A nanobody against a SWIM-type domain from an Acidobacteriota bacterium

The surface covered by this nanobody lay across the helices of a small SWIM-type domain-containing protein from an Acidobacteriota bacterium and ran onto the edge of a neighbouring strand. It offered hydrophobic side chains and exposed backbone groups, bordered by charged residues. No binding measurements enter this account, and every structure and effect is a prediction.

Target: MFKLVLSNPEKQLKNGFEKCRQMHPKVSINGAIGNYHVIGNENKYNVKLFRDERGQKIAECCCKANENGMFCYHIAAAVLAHTGIMRQRQAA

Starting nanobody: QVQLQESGGGLVQAGGSLRLSCAASGTTVSGKNMGWYRQAPGKEREFVAAITRYDVEVYADSVKGRFTISRDNAKNTVYLQMNSLKPEDTAVYYCAVDERLRPYYKEFDYWGQGTQVTVSS

Co-folded model of the target and the binder:
């Protein structure tokens, strides 16, 4: 239900990135790369980042963002964690 | 010239705490992606924690709940508070900075010299 295509993350997640400055979320790996716990103040969210069979970048979050057609800051936080910082550790 | 100097390492008993510092010069820590990595002898360097330019804190699964990254812009310094230390945390800890100011830059530009942390059982 909350599968969102990340075709242009810089543009799609702009508001989410700025909301991260307010919310100060913490992110950790939930078992494997691409699966994250995102913790704001009181709520915990599971975010999954993966590629579909066509190679499109997909984001899922257990929050209600898809009802409004909007990307949540939890996805934004996970994308920040997922990219070069985590990949540099793994890709070495 | 960007330079990062780690300090605060040492020998500590299991269950103990240490706070590492990473003092920056030639750049500011404010608004940058900053990270901590570690490397034990004979092993690959591994990610420990980062704080992004958007103040998202990121932790490796092995340290979540025990380690906390923070920055002090007035002192131009990044910290790694390490609690509940285990022998498996024994490593040289490196600080790194990403100068690019992009939301998800994929590698760090500058690295410190490292500080040794040794956790005895």
């Amino acid at each position: 239900m909350f599968k969102l295509v990340l075709s242009n993350p810089e543009k799609q997640l702009k508001n989410g990135f700025e909301k991260c400055r307010q919310m100060h979320p913490k992110v950790s790996i939930n078992g494997a790369i691409g699966n994250y716990h995102v913790i704001g103040n009181e709520n915990k969210y599971n975010v999954k980042l993966f590629r579909d069979e066509r190679g499109q970048k997909i984001a899922e979050c257990c929050c209600k963002a898809n009802e409004n057609g909007m990307f949540c800051y939890h996805i934004a936080a996970a994308v920040l964690a997922h990219t070069g910082i985590m990949r540099q550790r793994q890709a070495a | 010239q960007v330079q990062l100097q780690e300090s605060g390492g040492g020998l500590v008993q299991a269950g103990g705490s240490l706070r590492l510092s990473c003092a920056a010069s030639g750049t500011t820590v404010s608004g940058k992606n900053m990270g901590w990595y570690r490397q034990a002898p004979g092993k690959e360097r591994e990610f420990v924690a980062a704080i992004t330019r958007y103040d998202v804190e990121v932790y490796a699964d092995s340290v979540k709940g025990r380690f906390t990254i923070s920055r002090d812009n007035a002192k131009n310094t990044v910290y790694l508070q390490m609690n509940s230390l285990k022998p498996e945390d024994t490593a040289v800890y490196y600080c790194a900075v990403d100068e690019r100011l992009r939301p998800y830059y994929k590698e760090f530009d500058y690295w410190g010299q490292g500080t040794q942390v040794t956790v005895s059982s």

Numbering is sequential along each chain and follows no antibody scheme. At the start, the binder's CDR2 covered target Phe17, Cys20, Arg21 and Leu80 and paired with the backbone at Pro25 and Val27. CDR3 reached target Glu10 and Thr83, while the framework met Ile85. All substitutions were made in the binder, and each variant was compared with its parent, the best design up to that point.

Y54H, in CDR2, was predicted to weaken binding greatly. The binder's Tyr54 had rested against target Phe17, Arg21 and Leu80, and with histidine there the complex could not be placed reliably. The smaller, more polar ring was probably a poor cover for this largely hydrophobic patch.

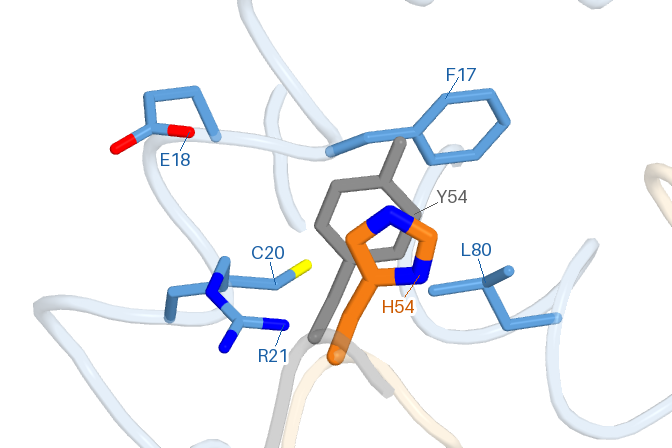
Y54H beside target Phe17, Arg21 and Leu80, with the old side chain in gray, the new one in orange and target residues in blue. Here and below, any dashes link polar atoms that lie close in one sampled model; a bond that most other predictions lack is treated as absent in the text.

For Y54V, the prediction was sharply reduced binding. No dependable arrangement of the chains emerged. Valine is hydrophobic but short, which suggested that spanning target Phe17, Arg21 and Leu80 also took reach and a broad face.

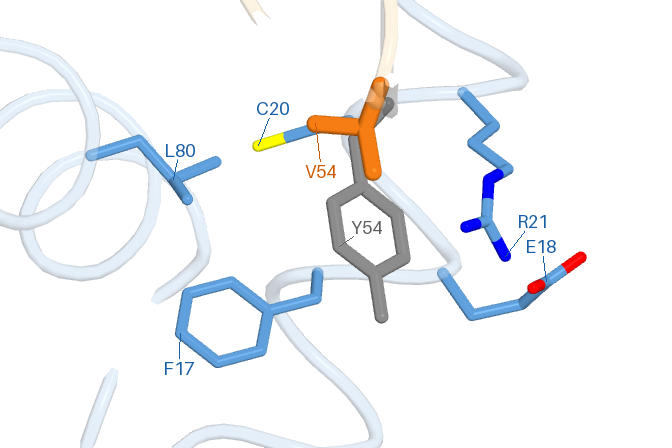
Y54V with target Phe17, Arg21 and Leu80.

With Y54Q, binding was expected to fall steeply. The position of the binder was again uncertain. Glutamine has more reach than valine, but its flexible, polar side chain presumably could not stand in for an aromatic ring.

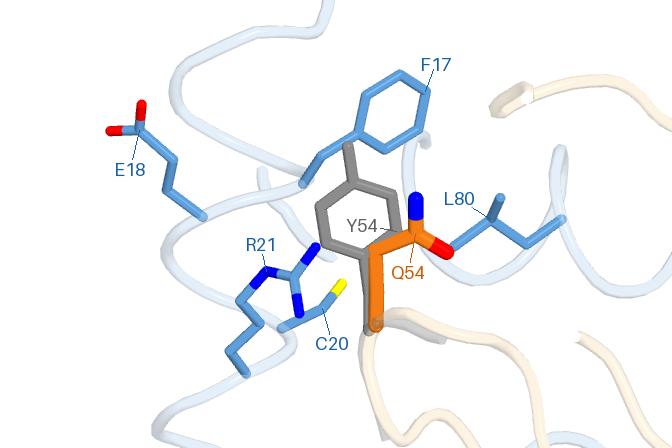
Y54Q near target Phe17, Arg21 and Leu80.

Y54D was predicted to weaken binding severely, and it too yielded no trustworthy complex. Aspartate might in principle pair with target Arg21, but it would bring a charge close to Phe17 and Leu80 while covering little of them.

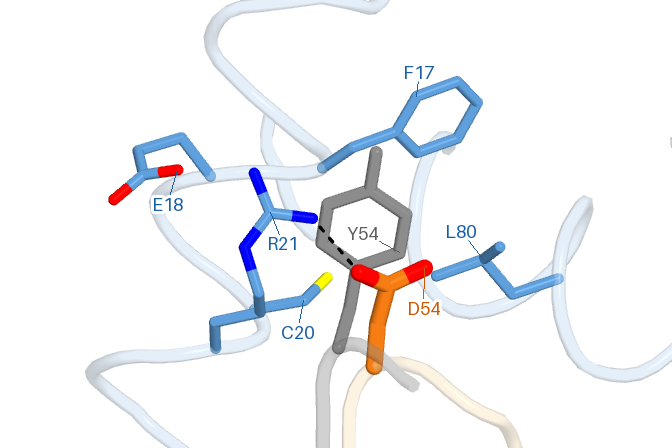
Y54D alongside target Phe17, Arg21 and Leu80.

When Y54H was combined with P103R in CDR3, the forecast was much reduced binding. The binder's Pro103 had touched target Glu10, a plausible partner for arginine, yet no settled complex resulted. Because Y54H had done the same alone, the effect of the arginine remained unknown.

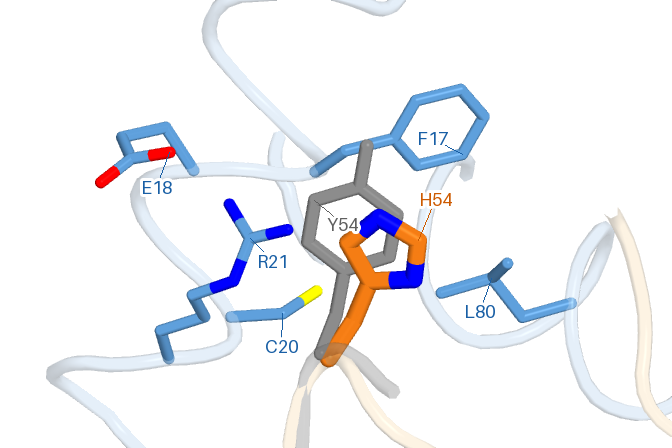
Y54H in the double variant, with target Phe17, Arg21 and Leu80.

For Y105T, in CDR3, binding was expected to rise. The tyrosine had only grazed target Thr83, Gly84 and Ile85, and threonine stayed in faint contact with Thr83 and Gly84. The binder's adjacent Tyr104 lost its hold on target Glu10 and Phe17, so the contacts did not explain the gain. This variant became the parent.

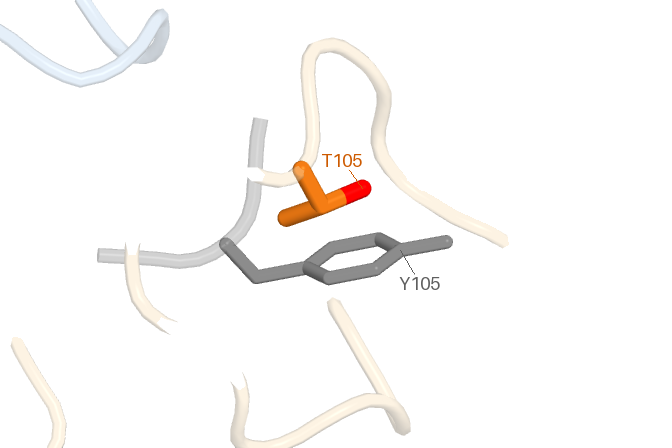
Y105T, with no target residue near enough to be drawn.

K106W was predicted to strengthen binding. The lysine had offered a hydrogen bond from its backbone to target Gln88. Tryptophan kept this, lay against Gly84, Ile85 and Gln88, and donated a hydrogen bond to the backbone of Leu80. Glycine leaves an open spot on a helix, and the flat indole seemed well suited to fill it.

Elsewhere, the binder's Tyr104 returned to target Glu10 and Phe17, although binder Tyr37 lost its bond to the Ile85 backbone and contacts with target Met86 disappeared. The tryptophan was carried forward along with Thr105.

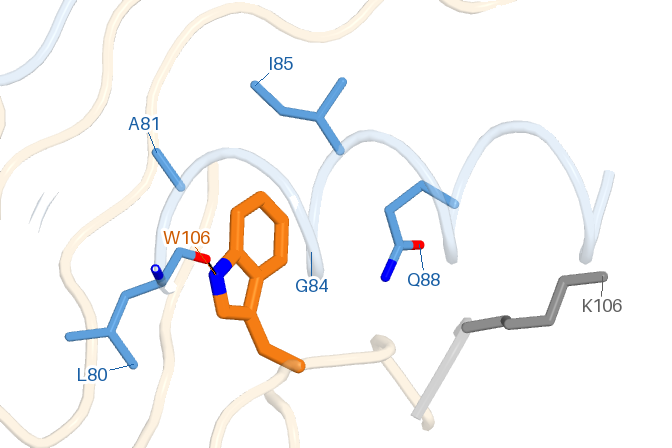
K106W with target Leu80, Ala81, Gly84, Ile85 and Gln88, the old binder laid onto the new pose.

For T52V, in CDR2, the prediction was essentially unchanged binding. Valine settled against target Leu80, which threonine had only brushed, but binder residues 53 and 54 lost backbone hydrogen bonds to target Arg21. The gains and losses may have cancelled, and the parent was retained.

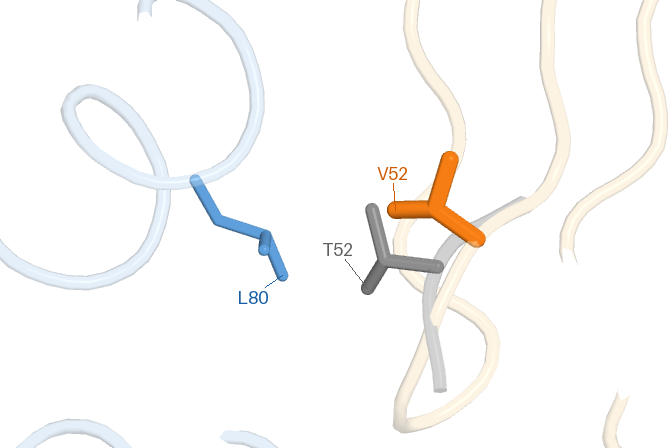
T52V next to target Leu80.

With E57I and Y59H together, binding was expected to fall markedly. Both positions kept their backbone pairing with the target, 57 with Pro25 and Val27, and 59 with Val27. Isoleucine touched target Lys26 as glutamate had, whereas histidine lost the tyrosine's contact with it. Removing a negative charge and an aromatic face from beside this lysine could each have been costly, and the variant did not separate them.

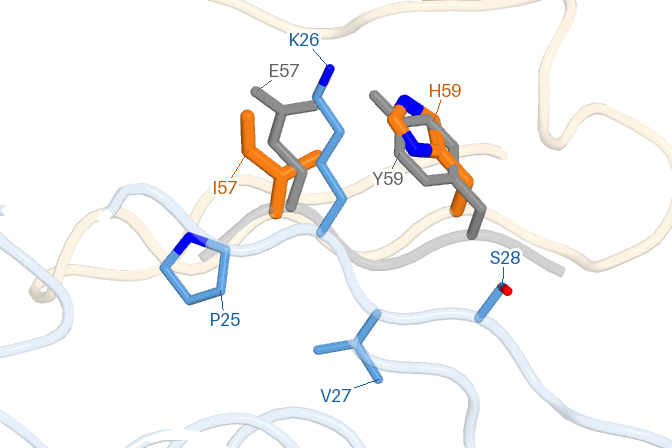
E57I and Y59H along target Pro25, Lys26, Val27 and Ser28.

V56L with F108N was predicted to weaken binding greatly. The binder's Val56 had nestled among target Cys20, Pro25, Ala77 and Leu80, while its Phe108 had only skimmed Gln88. The variant gave no credible complex. Crowding of the valine's small pocket was a plausible cause, though the asparagine could also have disturbed CDR3.

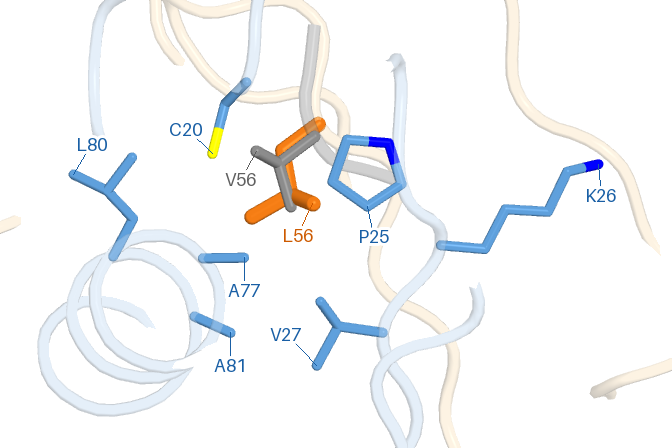
V56L amid target Cys20, Pro25, Val27, Ala77 and Leu80.

For D55S, the calculated effect on binding was negligible. Serine leaned on target His24 just as aspartate had, suggesting that this CDR2 contact did not need a negative charge. The parent stayed in place.

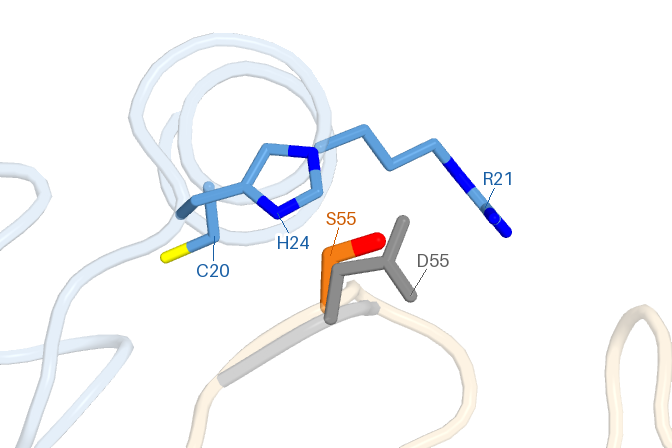
D55S with target Cys20, Arg21 and His24.

With W106Y, binding was expected to fall. Tyrosine still covered target Gly84, but gave up the contacts with Ile85 and Gln88 and the hydrogen bonds to Leu80 and Gln88. Aromatic character alone was apparently insufficient, as tyrosine lacks both the breadth of the indole and its ring NH.

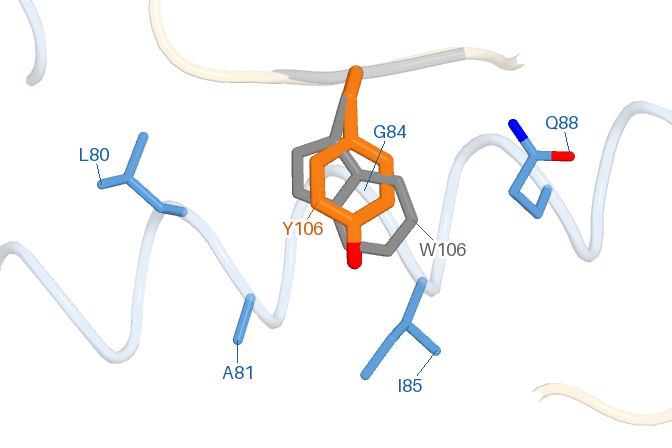
W106Y against target Leu80, Gly84, Ile85 and Gln88.

V56L paired with R102G was predicted to weaken binding substantially. This time leucine could be placed, touching target Pro25, Val27, Ala77 and Leu80 but no longer Cys20. Glycine removed the binder's Arg102 from beside target Arg87, relieving a like-charge approach but also losing a contact and perhaps loosening CDR3. Both leucine variants had now fared badly, which cast suspicion on extra bulk at 56 without isolating it.

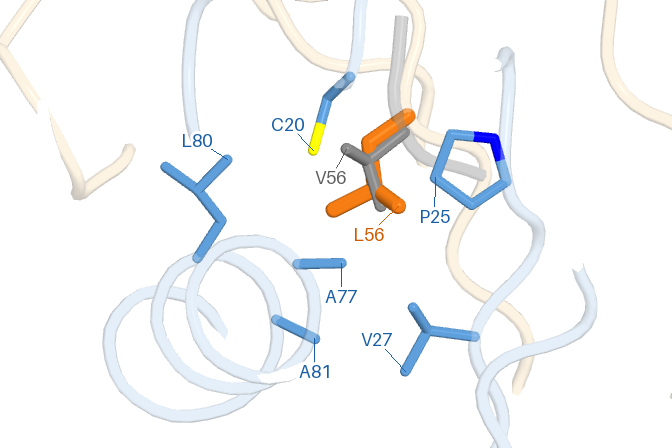
V56L in the variant with R102G, among target Cys20, Pro25, Val27, Ala77 and Leu80.

For D55E, the prediction was little change in binding. The longer glutamate kept the contact with target His24 and reached Arg21, without forming a salt bridge. Taken with the serine variant, this marked position 55 as fairly tolerant, and the parent was again kept.

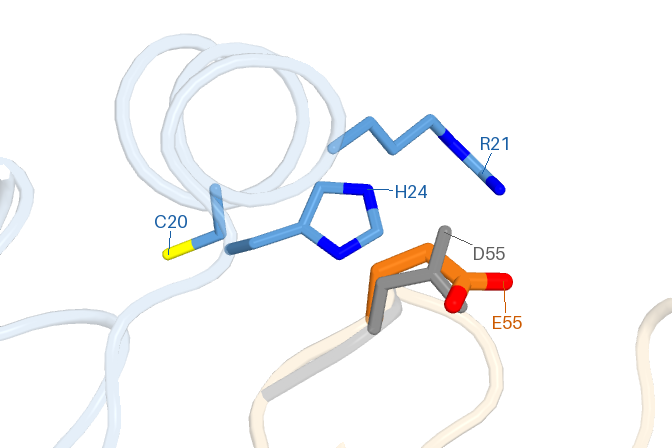
D55E near target Cys20, Arg21 and His24.

With Y59Q and W106H, binding was expected to drop steeply. Glutamine preserved the backbone pairing with target Val27 but lost the tyrosine's contact with Lys26. Histidine kept a hydrogen bond to the target's Leu80 backbone and touched Leu80 and Gly84, yet fell short of Ile85 and Gln88. Binder residues 104 and 105 also loosened their grip on target Thr83. Both rings may have mattered, and retaining the bond to Leu80 did not compensate.

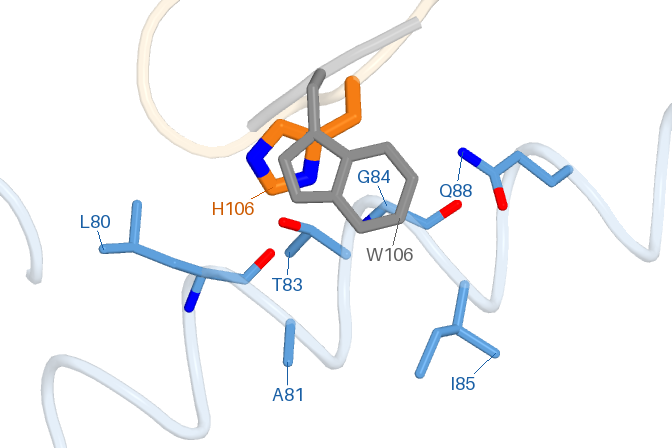
W106H with target Leu80, Thr83, Gly84, Ile85 and Gln88.

P103H together with T105Y was predicted to strengthen binding. Histidine made no lasting contact where proline had touched target Glu10. Thr105 had by now acquired hydrogen bonds to target Thr83 and Gly84, and the restored tyrosine traded these for packing against Thr83 and Arg87. The binder's Trp106 gained a hydrogen bond to the target's Gly84 backbone, and its Arg102 no longer crowded Arg87.

CDR3 may have reseated as a whole, so neither substitution could be credited alone. The return of tyrosine suggested that the preference at 105 depended on its neighbours. This variant became the parent.

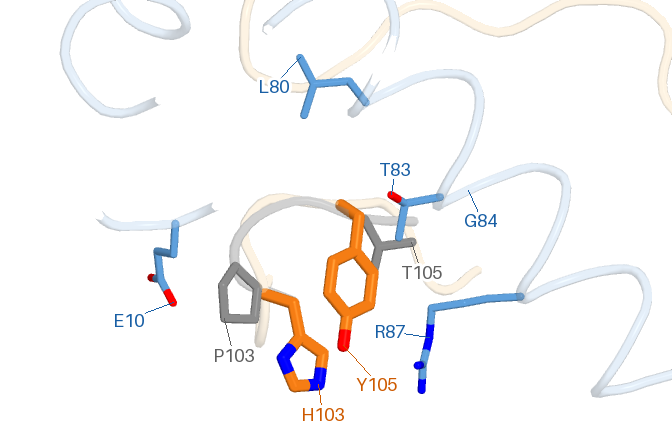
T105Y and P103H with target Glu10, Thr83, Gly84 and Arg87.

For F108L, the forecast was about the same binding. Leucine touched target Gln88 and bonded to it through its backbone, where phenylalanine had made only glancing contact. These additions at the margin of the interface evidently counted for little, and the substitution was not kept.

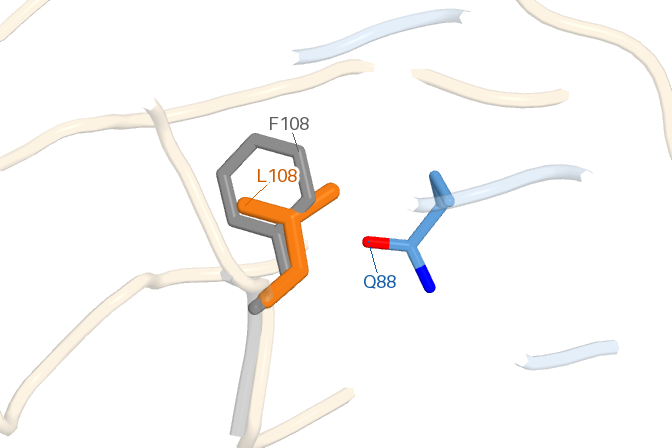
F108L beside target Gln88.

With Y54F and Y104M, binding was expected to fall. Phenylalanine kept the tyrosine's contacts with target Phe17, Arg21 and Leu80. Methionine held on to target Glu10 and Phe17, adding contact with Pro9 and a bond from its backbone to Thr83. The contacts thus gave no clear reason for the decline, nor for blaming one substitution. Still, this variant could be placed, unlike the earlier ones at 54, consistent with a need for a six-membered aromatic ring there.

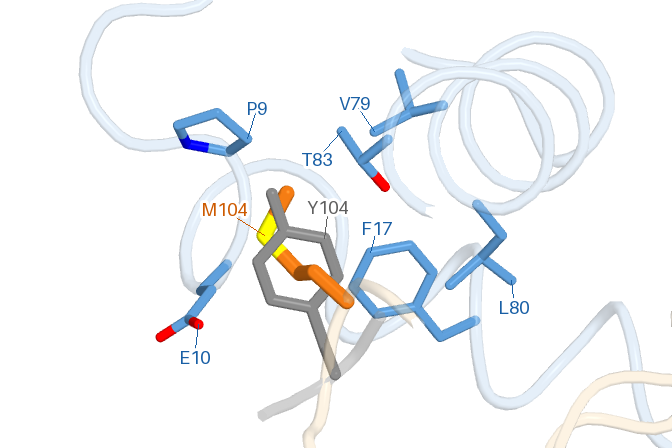
Y104M with target Pro9, Glu10, Phe17 and Thr83.

V56A with Y105E was predicted to weaken binding greatly. Alanine touched only target Pro25, abandoning Cys20, Ala77 and Leu80. Glutamate stayed against target Thr83 and formed a salt bridge with Arg87, but the binder's Phe47 lost target Ile85, and its Tyr59 and Asp61 lost Ile29. An underfilled pocket was a likely contributor, although the share of each substitution was unresolved.

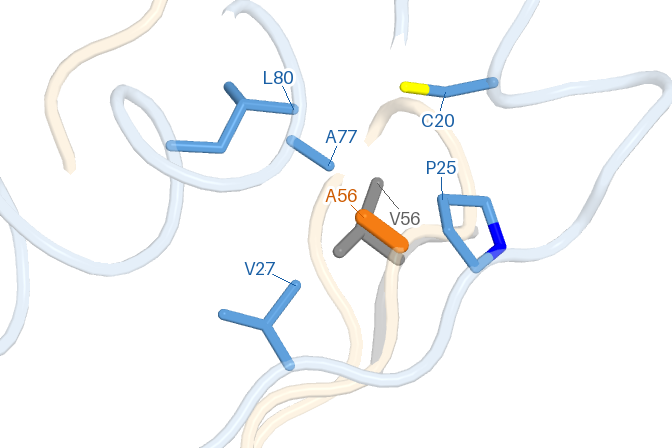
V56A with target Cys20, Pro25, Val27, Ala77 and Leu80.

The best design overall was the variant made by P103H and T105Y. With position 105 back to tyrosine, it differed from the start only by P103H and K106W. Its interface was modelled with confidence, and its predicted binding was far better than that of the starting nanobody.

Final nanobody: QVQLQESGGGLVQAGGSLRLSCAASGTTVSGKNMGWYRQAPGKEREFVAAITRYDVEVYADSVKGRFTISRDNAKNTVYLQMNSLKPEDTAVYYCAVDERLRHYYWEFDYWGQGTQVTVSS

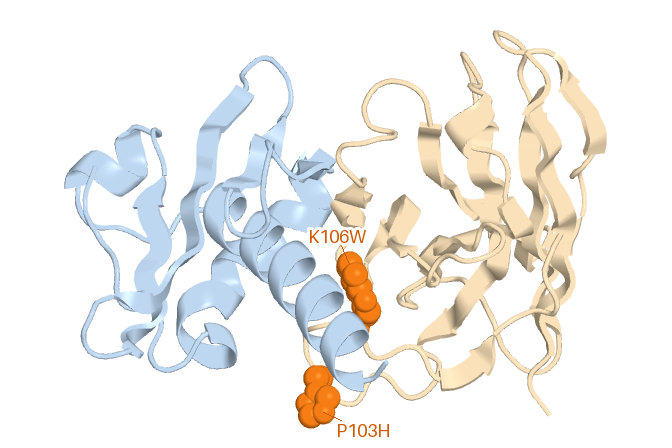
The whole final complex, with the target in pale blue, the binder in pale orange and side chains that differ from the start as orange spheres.

The predictions favored a binder with tyrosine at 54 across target Phe17, Arg21 and Leu80, and tryptophan at 106 over target Ala81, Gly84 and Ile85. On the less direct evidence of paired substitutions, they favored valine at 56 in the pocket by target Cys20 and Ala77, Glu57 and Tyr59 along the target's strand, and Tyr104 against target Glu10 and Phe17. The preferred residue at binder position 105 depended on the surrounding loop, while 52, 55 and 108 tolerated the modest changes tried.

The changes to avoid were smaller or more polar side chains at 54, smaller rings at 106 and, probably, a change of size in either direction at 56. An added salt bridge or peripheral contact was no guarantee of better predicted binding, which appeared to depend more on closely fitted hydrophobic side chains.